Engineer: What surface does the binder cover? The target is a DUF3047 domain-containing protein from unclassified Candidatus Tectomicrobia, possibly just one domain of it.

Target sequence: MKVVSENGEAVLRLRSDKAAVSVYREIKLNLAHHPVLTWKWKVTKLPKDGDARVMNLDDQAAGLYVIFPRFPSFVNSQLIGYIWDSNVPEGTVIQSKKNPLVHYVVVRSGGGSMSKWITEERNVLEDYRRVFGQDPPDVGGISVMIDTDDTRAEAESYFARIEFSRTGQANLQPPPNRFVKFQQPELVLPK

Starting minibinder: MSSKELLKLKKKLRILFFYPIIANHFGKKNMPVYHVDDDDDDDDKDEEQKLLDKIINKEIFRIR

Predicted complex (target, then binder):
């Protein structure tokens, strides 16, 4: 990982070649007070065959993980991962084949928006309730990750301005309405 | 043990406890996990790493 300057802004660059790397920060955050997570990311290289639905293809150029500790935290913590997947359709929610405590929310997919900074907004309180059917504990950690270890590919992504807010107002104009109707065996969340 | 030393030990134990979460949950025992520290009196990091953490905490992870 590397901190680089783009247009006078410090941004985090992740690169991977047949590997994985994560950047982690411990936090303590009450989602009842600050439920809205906003960030911006850019993907410049995708792992072509990456697919979070398939155990040996479960690679992402970019993932932002919200960590909900439950004792003992090293085995029992829950994770929601907001991912840019290579092949899984946007809006798909996937329980990880590797670990049932990890749930992916596919926020972006494929190459259509590559090499552009994209601002994302999620209500993490609502996402947790939809995924786990209960109110969340406090958030105990946040992490960004790049993973090419399953497909043995090369990938590159960038992250900036990761924030929790009451309404997301610190990062946002009013968001566009992007509701999509789905009929799927998996839970699909609105964008 | 002073209050500062106790706080520093508690922080080290939390880092050791949470560090495996990412690697363990993804089954990647050799994955590098860079732990961003918000404490600038950590004697396990050199001055360049402390500066890097300050930039990441100020500019990237803007979390309270």
């Amino acid at each position: 990982m590397k901190v680089v300057s783009e247009n006078g802004e410090a941004v985090l660059r992740l690169r991977s070649d047949k590997a994985a790397v994560s950047v982690y920060r411990e936090i303590k955050l009450n989602l009842a007070h600050h439920p809205v997570l906003t960030w911006k990311w850019k993907v410049t290289k995708l792992p072509k065959d990456g697919d979070a639905r398939v155990m040996n293809l479960d690679d992402q150029a970019a993932g932002l993980y919200v960590i909900f500790p439950r004792f003992p935290s090293f085995v029992n913590s829950q994770l929601i991962g907001y991912i840019w997947d290579s092949n899984v359709p946007e809006g798909t929610v996937i329980q990880s084949k590797k670990n049932p405590l990890v749930h992916y929310v596919v926020v972006r997919s494929g190459g259509g928006s590559m090499s552009k900074w994209i601002t994302e907004e999620r209500n993490v309180l609502e996402d947790y309730r939809r995924v786990f059917g209960q109110d969340p504990p406090d958030v105990g950690g946040i992490s960004v990750m790049i993973d090419t270890d399953d497909t043995r590919a090369e990938a590159e992504s960038y992250f900036a301005r990761i924030e929790f807010s009451r309404t997301g107002q610190a990062n946002l104009q009013p968001p566009p309405n992007r509701f999509v109707k789905f009929q799927q065996p998996e839970l699909v969340l609105p964008k | 043990m002073s209050s500062k030393e106790l706080l520093k030990l508690k922080k080290k134990l939390r880092i050791l406890f949470f560090y495996p979460i990412i690697a363990n949950h993804f089954g990647k025992k050799n994955m590098p996990v860079y732990h961003v520290d918000d404490d600038d009196d950590d004697d396990d990091k050199d001055e360049e790493q402390k500066l890097l953490d300050k930039i990441i905490n100020k500019e990237i992870f803007r979390i309270r």

Analyst: It covers a stretch of beta sheet and nearby loops, pairing a strand with the target's and setting a helix on either side. Every structure and binding effect here is computed rather than measured.

Engineer: Binder Val36 makes a backbone hydrogen bond with target Tyr24. What is your best estimate of how V36L affects binding?

Analyst: It preserves it, by this estimate. Leucine keeps that bond and adds contact with target Val23, Tyr24 and Arg25, to no clear benefit. The starting sequence remains the working design.

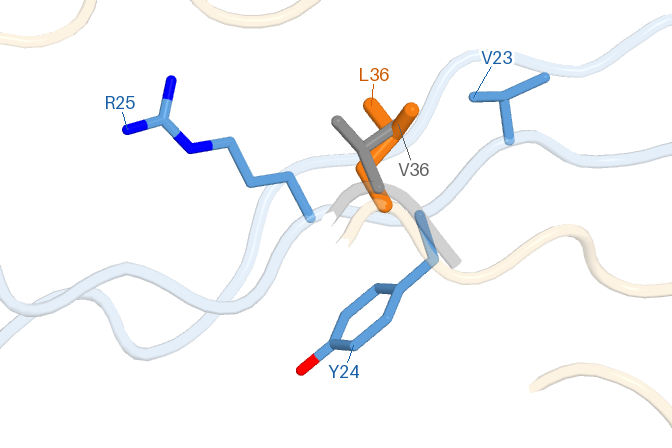
V36L beside target Val23, Tyr24 and Arg25, with the old side chain gray, the new one orange and target residues blue. These views use one predicted model apiece and draw its polar contacts as dashes; the discussion ignores those that don't recur across predictions.

Engineer: Binder Pro20 grazes target Phe74, while Tyr34 touches target Met1 and Val23 and pairs with the backbone of Ser22 and Tyr24. Is binding better with P20V and Y34P?

Analyst: No, it is predicted to be worse, with no reliable bound structure. Proline lacks the amide hydrogen used in strand pairing, a plausible cause, though the substitutions aren't separated.

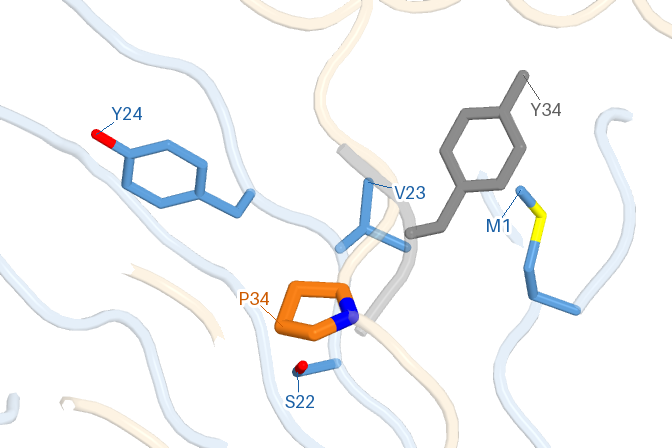
Y34P with target Met1, Ser22, Val23 and Tyr24.

Engineer: Binder Phe26 rests on target Tyr65, Leu79, Val102, Tyr104 and Met145. Does F26E, together with V36G in the paired strand, cost us anything?

Analyst: Yes, a large loss is predicted, and the binder's placement becomes uncertain. Burying a charge in that hydrophobic patch is probably expensive, and glycine may loosen the strand.

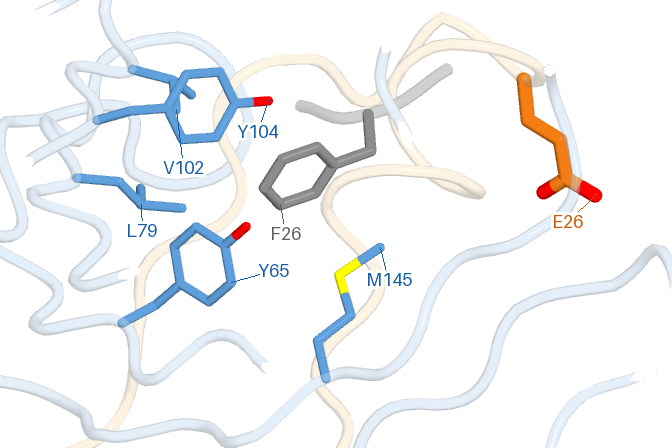
F26E laid onto the earlier design's pose, with target Tyr65, Leu79, Val102, Tyr104 and Met145.

Engineer: Binder Ile60 touches target Ala10, Val11 and Leu12 and bonds to the backbone of Ile162. Would you estimate that I60V strengthens, weakens or preserves binding?

Analyst: Preserves it, by this estimate, so it isn't adopted. Valine keeps the bond and trades target Ala10 for Phe159. Either branched hydrophobic side chain seems to fit.

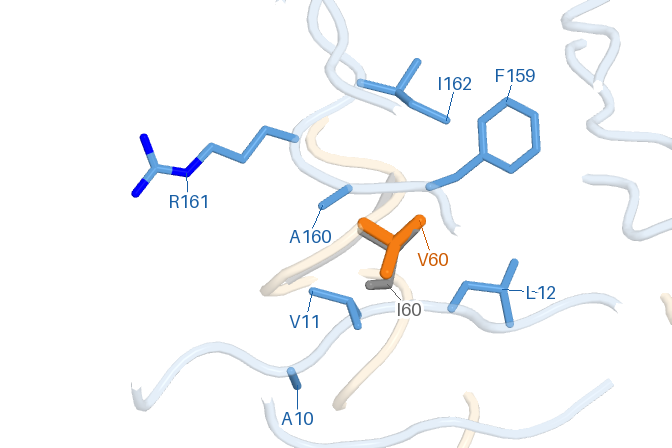
I60V with target Ala10, Val11, Leu12, Phe159 and Ile162 among the surrounding residues.

Engineer: Binder Arg64 only brushes target Leu29. Does R64E bind better?

Analyst: No, about the same in the prediction, and we keep arginine. Glutamate makes no lasting target contact, so this terminal charge probably matters little.

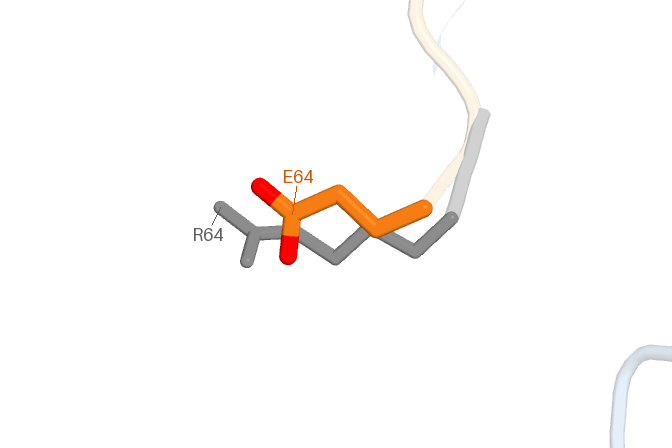
R64E, with no target residue close enough to be drawn.

Engineer: Binder Phe26 sits on that hydrophobic patch, and Val33 touches target Ser22. Is there a cost to F26L with V33R?

Analyst: Yes, predicted binding falls, and no dependable pose emerges. Leucine may fill the patch less fully than a ring, but arginine in the strand could also be responsible.

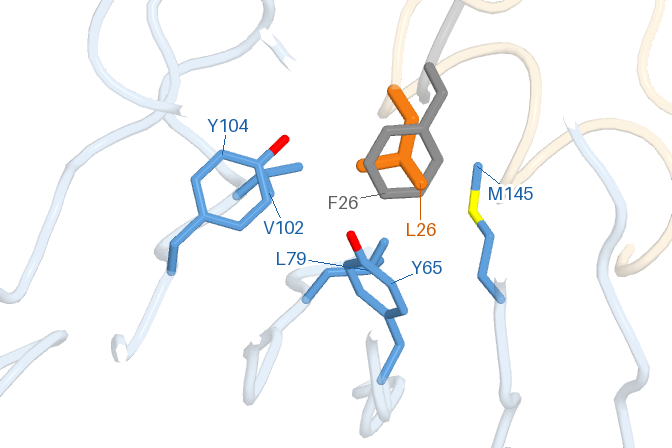
F26L with target Tyr65, Leu79, Val102, Tyr104 and Met145.

Engineer: Binder Phe61 nestles among target Val23, Arg25, Ile142, Val144 and Ile162, its backbone bonding to Arg25. What is your estimate for F61Q plus Y34W, at the strand position by target Met1 and Val23?

Analyst: Binding weakens greatly, by this estimate, and the pose is unresolved. Polar glutamine likely suits that greasy pocket poorly, though tryptophan's bulk may contribute.

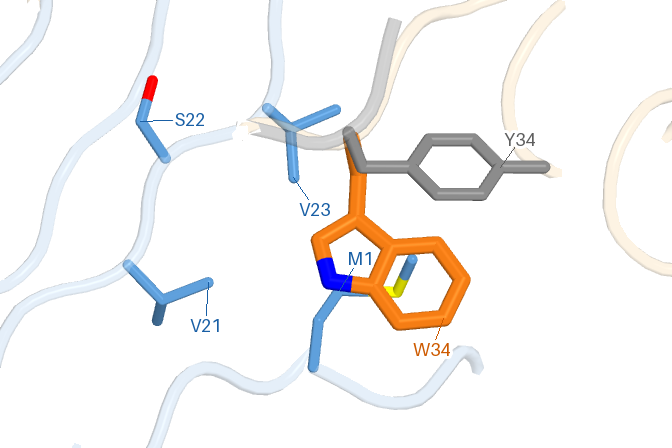
Y34W with target Met1, Val21, Ser22 and Val23.

Engineer: Back to binder Val36, paired with target Tyr24. Is binding better with V36F?

Analyst: No, it is modelled as worse, without a trustworthy pose. Since leucine is tolerated, I infer that a rigid ring is too large or the wrong shape here.

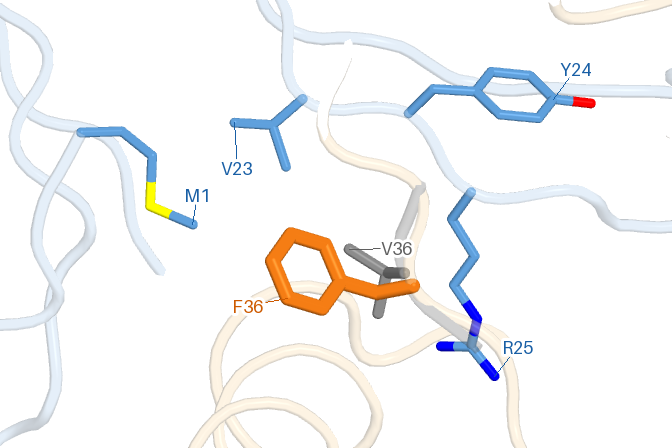
V36F with target Met1, Val23, Tyr24 and Arg25.

Engineer: Binder Tyr34 and Phe61 both touch target Val23. Do Y34L and F61A cost us anything?

Analyst: Yes, the computed loss is large, with no settled placement. Alanine would leave the pocket by target Ile142 and Val144 mostly empty, but both rings go at once, so I can't divide the blame.

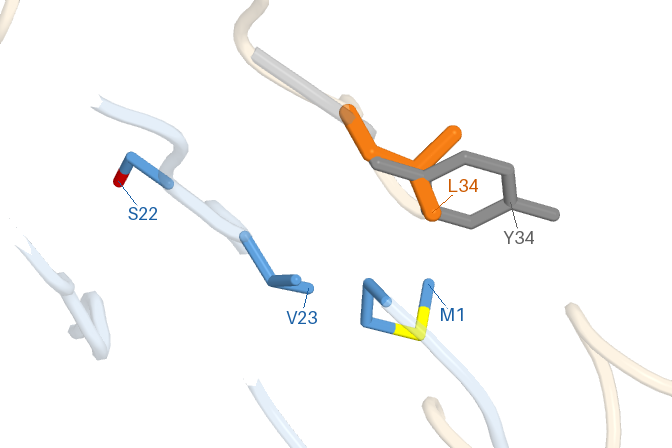
Y34L with target Met1, Ser22 and Val23.

Engineer: Binder Phe17 lies against target Phe74. Which way do you estimate F17L moves binding?

Analyst: It preserves it, by this estimate, and isn't carried forward. Leucine hardly reaches target Phe74, suggesting that this ring contact adds little on its own.

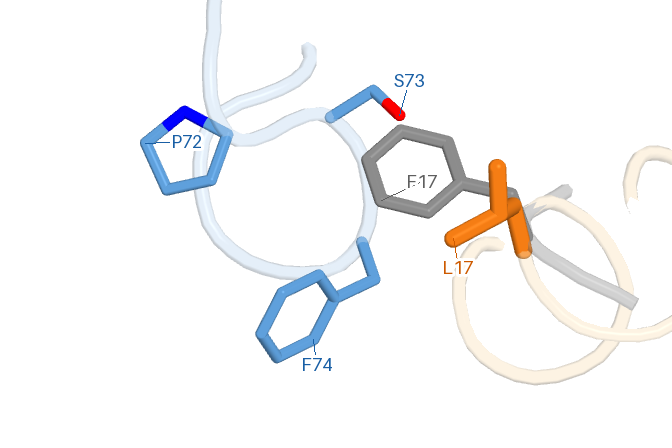
F17L with target Pro72, Ser73 and Phe74.

Engineer: Binder Asn57 leans on target Arg25. Does N57L bind better?

Analyst: No, worse by prediction, and the bound arrangement is unclear. A polar amide may be a better neighbour for arginine, though the original contact doesn't fully explain the drop.

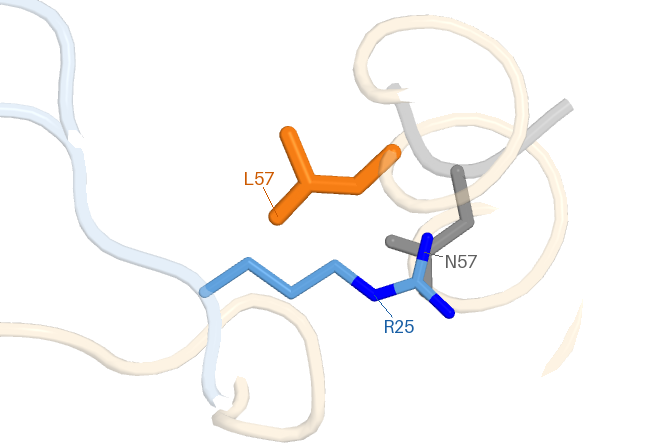
N57L laid onto the earlier design's pose, beside target Arg25.

Engineer: Binder His25 touches target Val75, Leu79, Asn99 and Val102 and hydrogen-bonds to Ser77 and Asn99. Met31 covers target Ala20, Val21, Ser22 and Met145. Do H25F and M31I cost anything?

Analyst: No, predicted binding holds, and the working design stays. Phenylalanine packs against target Ser77 and Leu79, keeping only the backbone bond to Asn99. Isoleucine loses target Ser22, and binder Lys28 loses its salt bridge to target Asp149. Gains and losses may cancel.

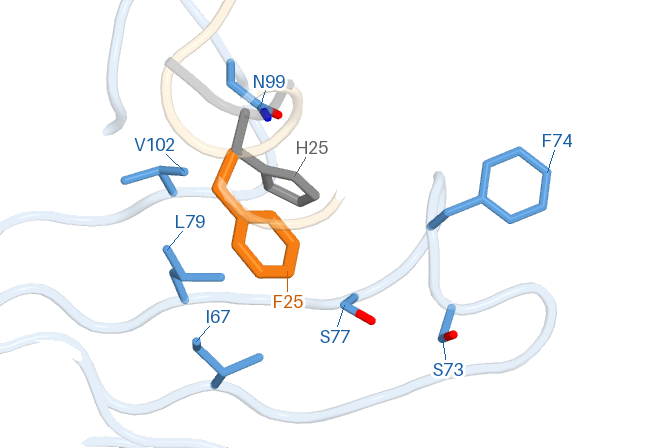
H25F with target Ser77, Leu79, Asn99 and Val102 among its neighbours.

Engineer: Binder Pro20 scarcely meets target Phe74. What is your best estimate for P20Y?

Analyst: It strengthens binding, by this estimate, and this mutant becomes the working design. Tyrosine packs against target Phe74. Ring contact is the likely gain, and removing proline may also steady the helix.

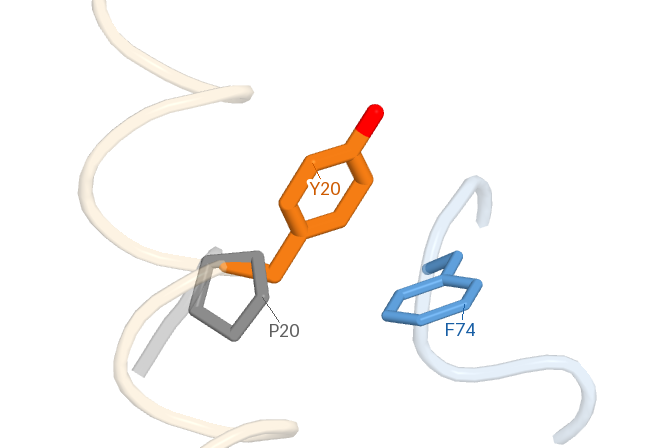
P20Y beside target Phe74.

Engineer: Binder Lys28 touches target Ala20 and Met145 and forms salt bridges with Asp147 and Asp149, near the like-charged Lys98. Binder Asp38 skims target Arg25. Is binding better with K28V and D38S?

Analyst: No, it is predicted to be about the same, so neither is kept. Valine touches target Ala20 and Asp149, and serine finds no steady partner. The lost salt bridges may be worth little, perhaps offset by relief from target Lys98.

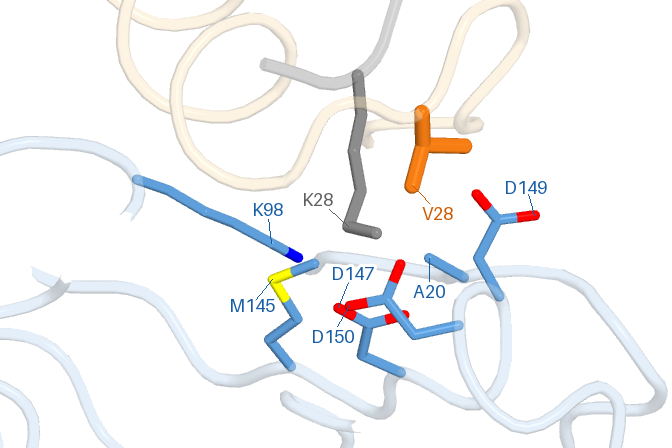
K28V with target Ala20, Lys98, Met145, Asp147, Asp149 and Asp150.

Engineer: Binder Ile55 just reaches target Val3 and Ala10, and Phe61 fills its hydrophobic pocket. Do I55V and F61K cost us binding?

Analyst: Yes, a great deal in the prediction, and no credible pose remains. I suspect the charged lysine, since every mutant replacing Phe61 fares far worse, though each carries another substitution.

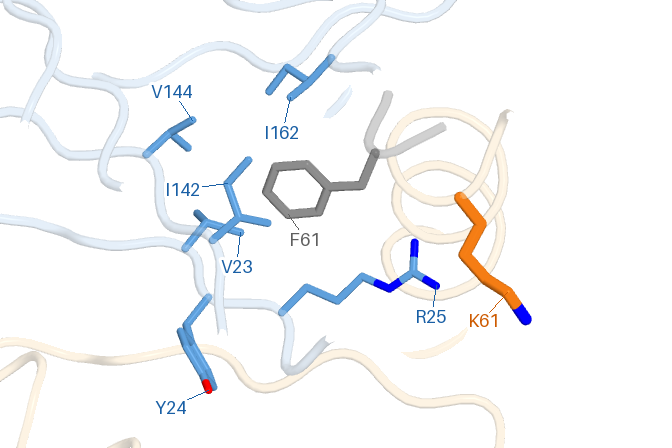
F61K laid onto the earlier design's pose, with target Val23, Tyr24, Arg25, Ile142, Val144 and Ile162.

Engineer: Binder Pro32 pairs with the backbone of target Ser22, and Glu59 touches target Ala10. How do you estimate P32K with E59Y?

Analyst: Binding strengthens, by this estimate, and both join the working design. Lys32 adds a backbone bond to target Ala20, which proline's nitrogen cannot donate. Tyr59 keeps target Ala10 and bonds to the backbone of Arg161. Extended pairing may explain the gain, but neither substitution earns the credit alone.

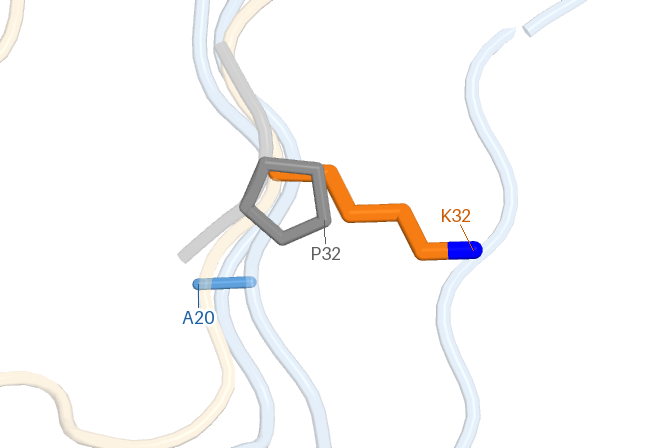
P32K beside target Ala20.

Engineer: Binder Ile22 touches target Tyr24 and Ile67, and Tyr59 has those contacts with target Ala10 and Arg161. Do I22K and Y59L improve binding?

Analyst: No, it is computed to be worse, so both are dropped. Lysine has no stable target contact, leucine keeps Ala10 but loses the Arg161 bond, and binder Phe18 slips off target Glu26 and Gly140. Lost hydrophobic packing and lost pairing could both matter.

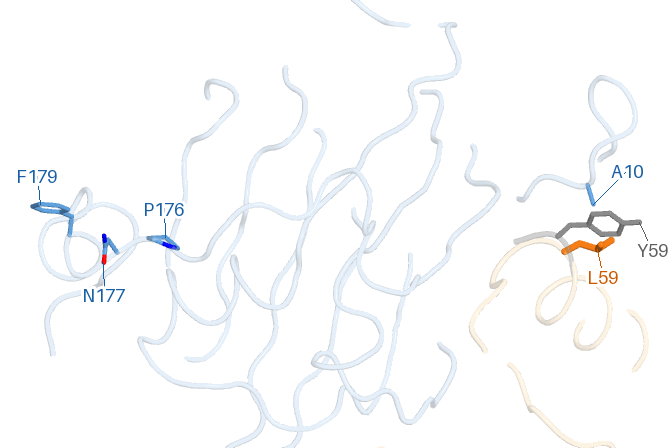
Y59L with target Ala10, Pro176, Asn177 and Phe179.

Engineer: Binder Phe17 now touches target Ser73 and Phe74. His25 bonds to the backbone of target Ser77 and touches Leu79, Asn99 and Val102. Is there a cost to F17Y with H25F?

Analyst: No, a large gain is predicted, and both are kept. Tyr17 adds target Pro69 and a hydrogen bond to Ser77, while Phe25 packs against target Ser77, Leu79, Asn99, Leu101 and Val102. Tyrosine may take over the polar role while phenylalanine covers the hydrophobic surface. H25F brought no gain alongside M31I, so context may matter.

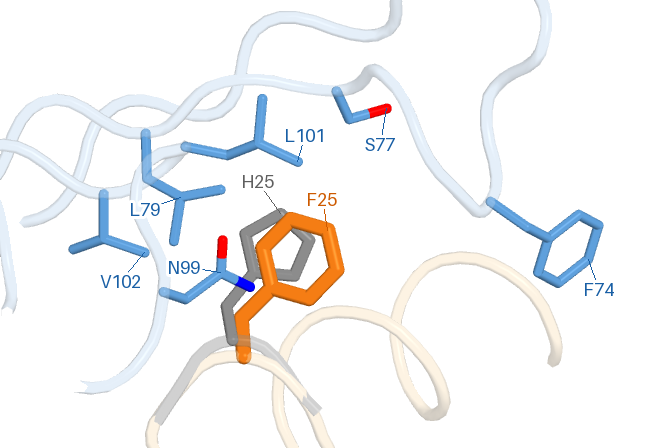
H25F with target Phe74, Ser77, Leu79, Asn99, Leu101 and Val102.

Engineer: Which design is best overall?

Analyst: That last mutant, carrying F17Y, P20Y, H25F, P32K and E59Y. It is predicted to bind far better than the start, with a confidently modelled interface.

Final sequence: MSSKELLKLKKKLRILYFYYIIANFFGKKNMKVYHVDDDDDDDDKDEEQKLLDKIINKYIFRIR

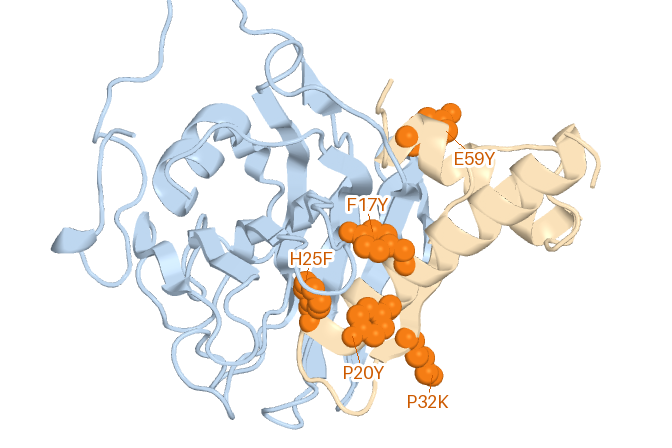
The final complex, with the target pale blue, the binder pale orange and side chains that differ from the start as orange spheres.

Engineer: So what does this target want from a binder?

Analyst: The predictions favor aromatic and hydrophobic packing around a well-paired strand. They favor keeping binder Phe61 by target Ile142 and Val144, Phe26 on target Tyr65, Leu79 and Met145, and Ile22 against target Tyr24 and Ile67, although that evidence comes from combined substitutions. In the first helix, they favor Tyr20 on target Phe74, and Tyr17 with Phe25 around target Ser77.

Backbone pairing should run along target Ala20, Ser22 and Tyr24, with Tyr34 retained and a modest aliphatic side chain at binder position 36. Binder Lys32 and Tyr59 are favored as a pair, and Asn57 beside target Arg25. Binder position 60 accepts isoleucine or valine, and the charges at 28, 38 and 64 look negotiable.

The predictions argue against proline in the pairing strand, phenylalanine at binder position 36, leucine at 57, and charged, polar or undersized side chains in the hydrophobic pockets.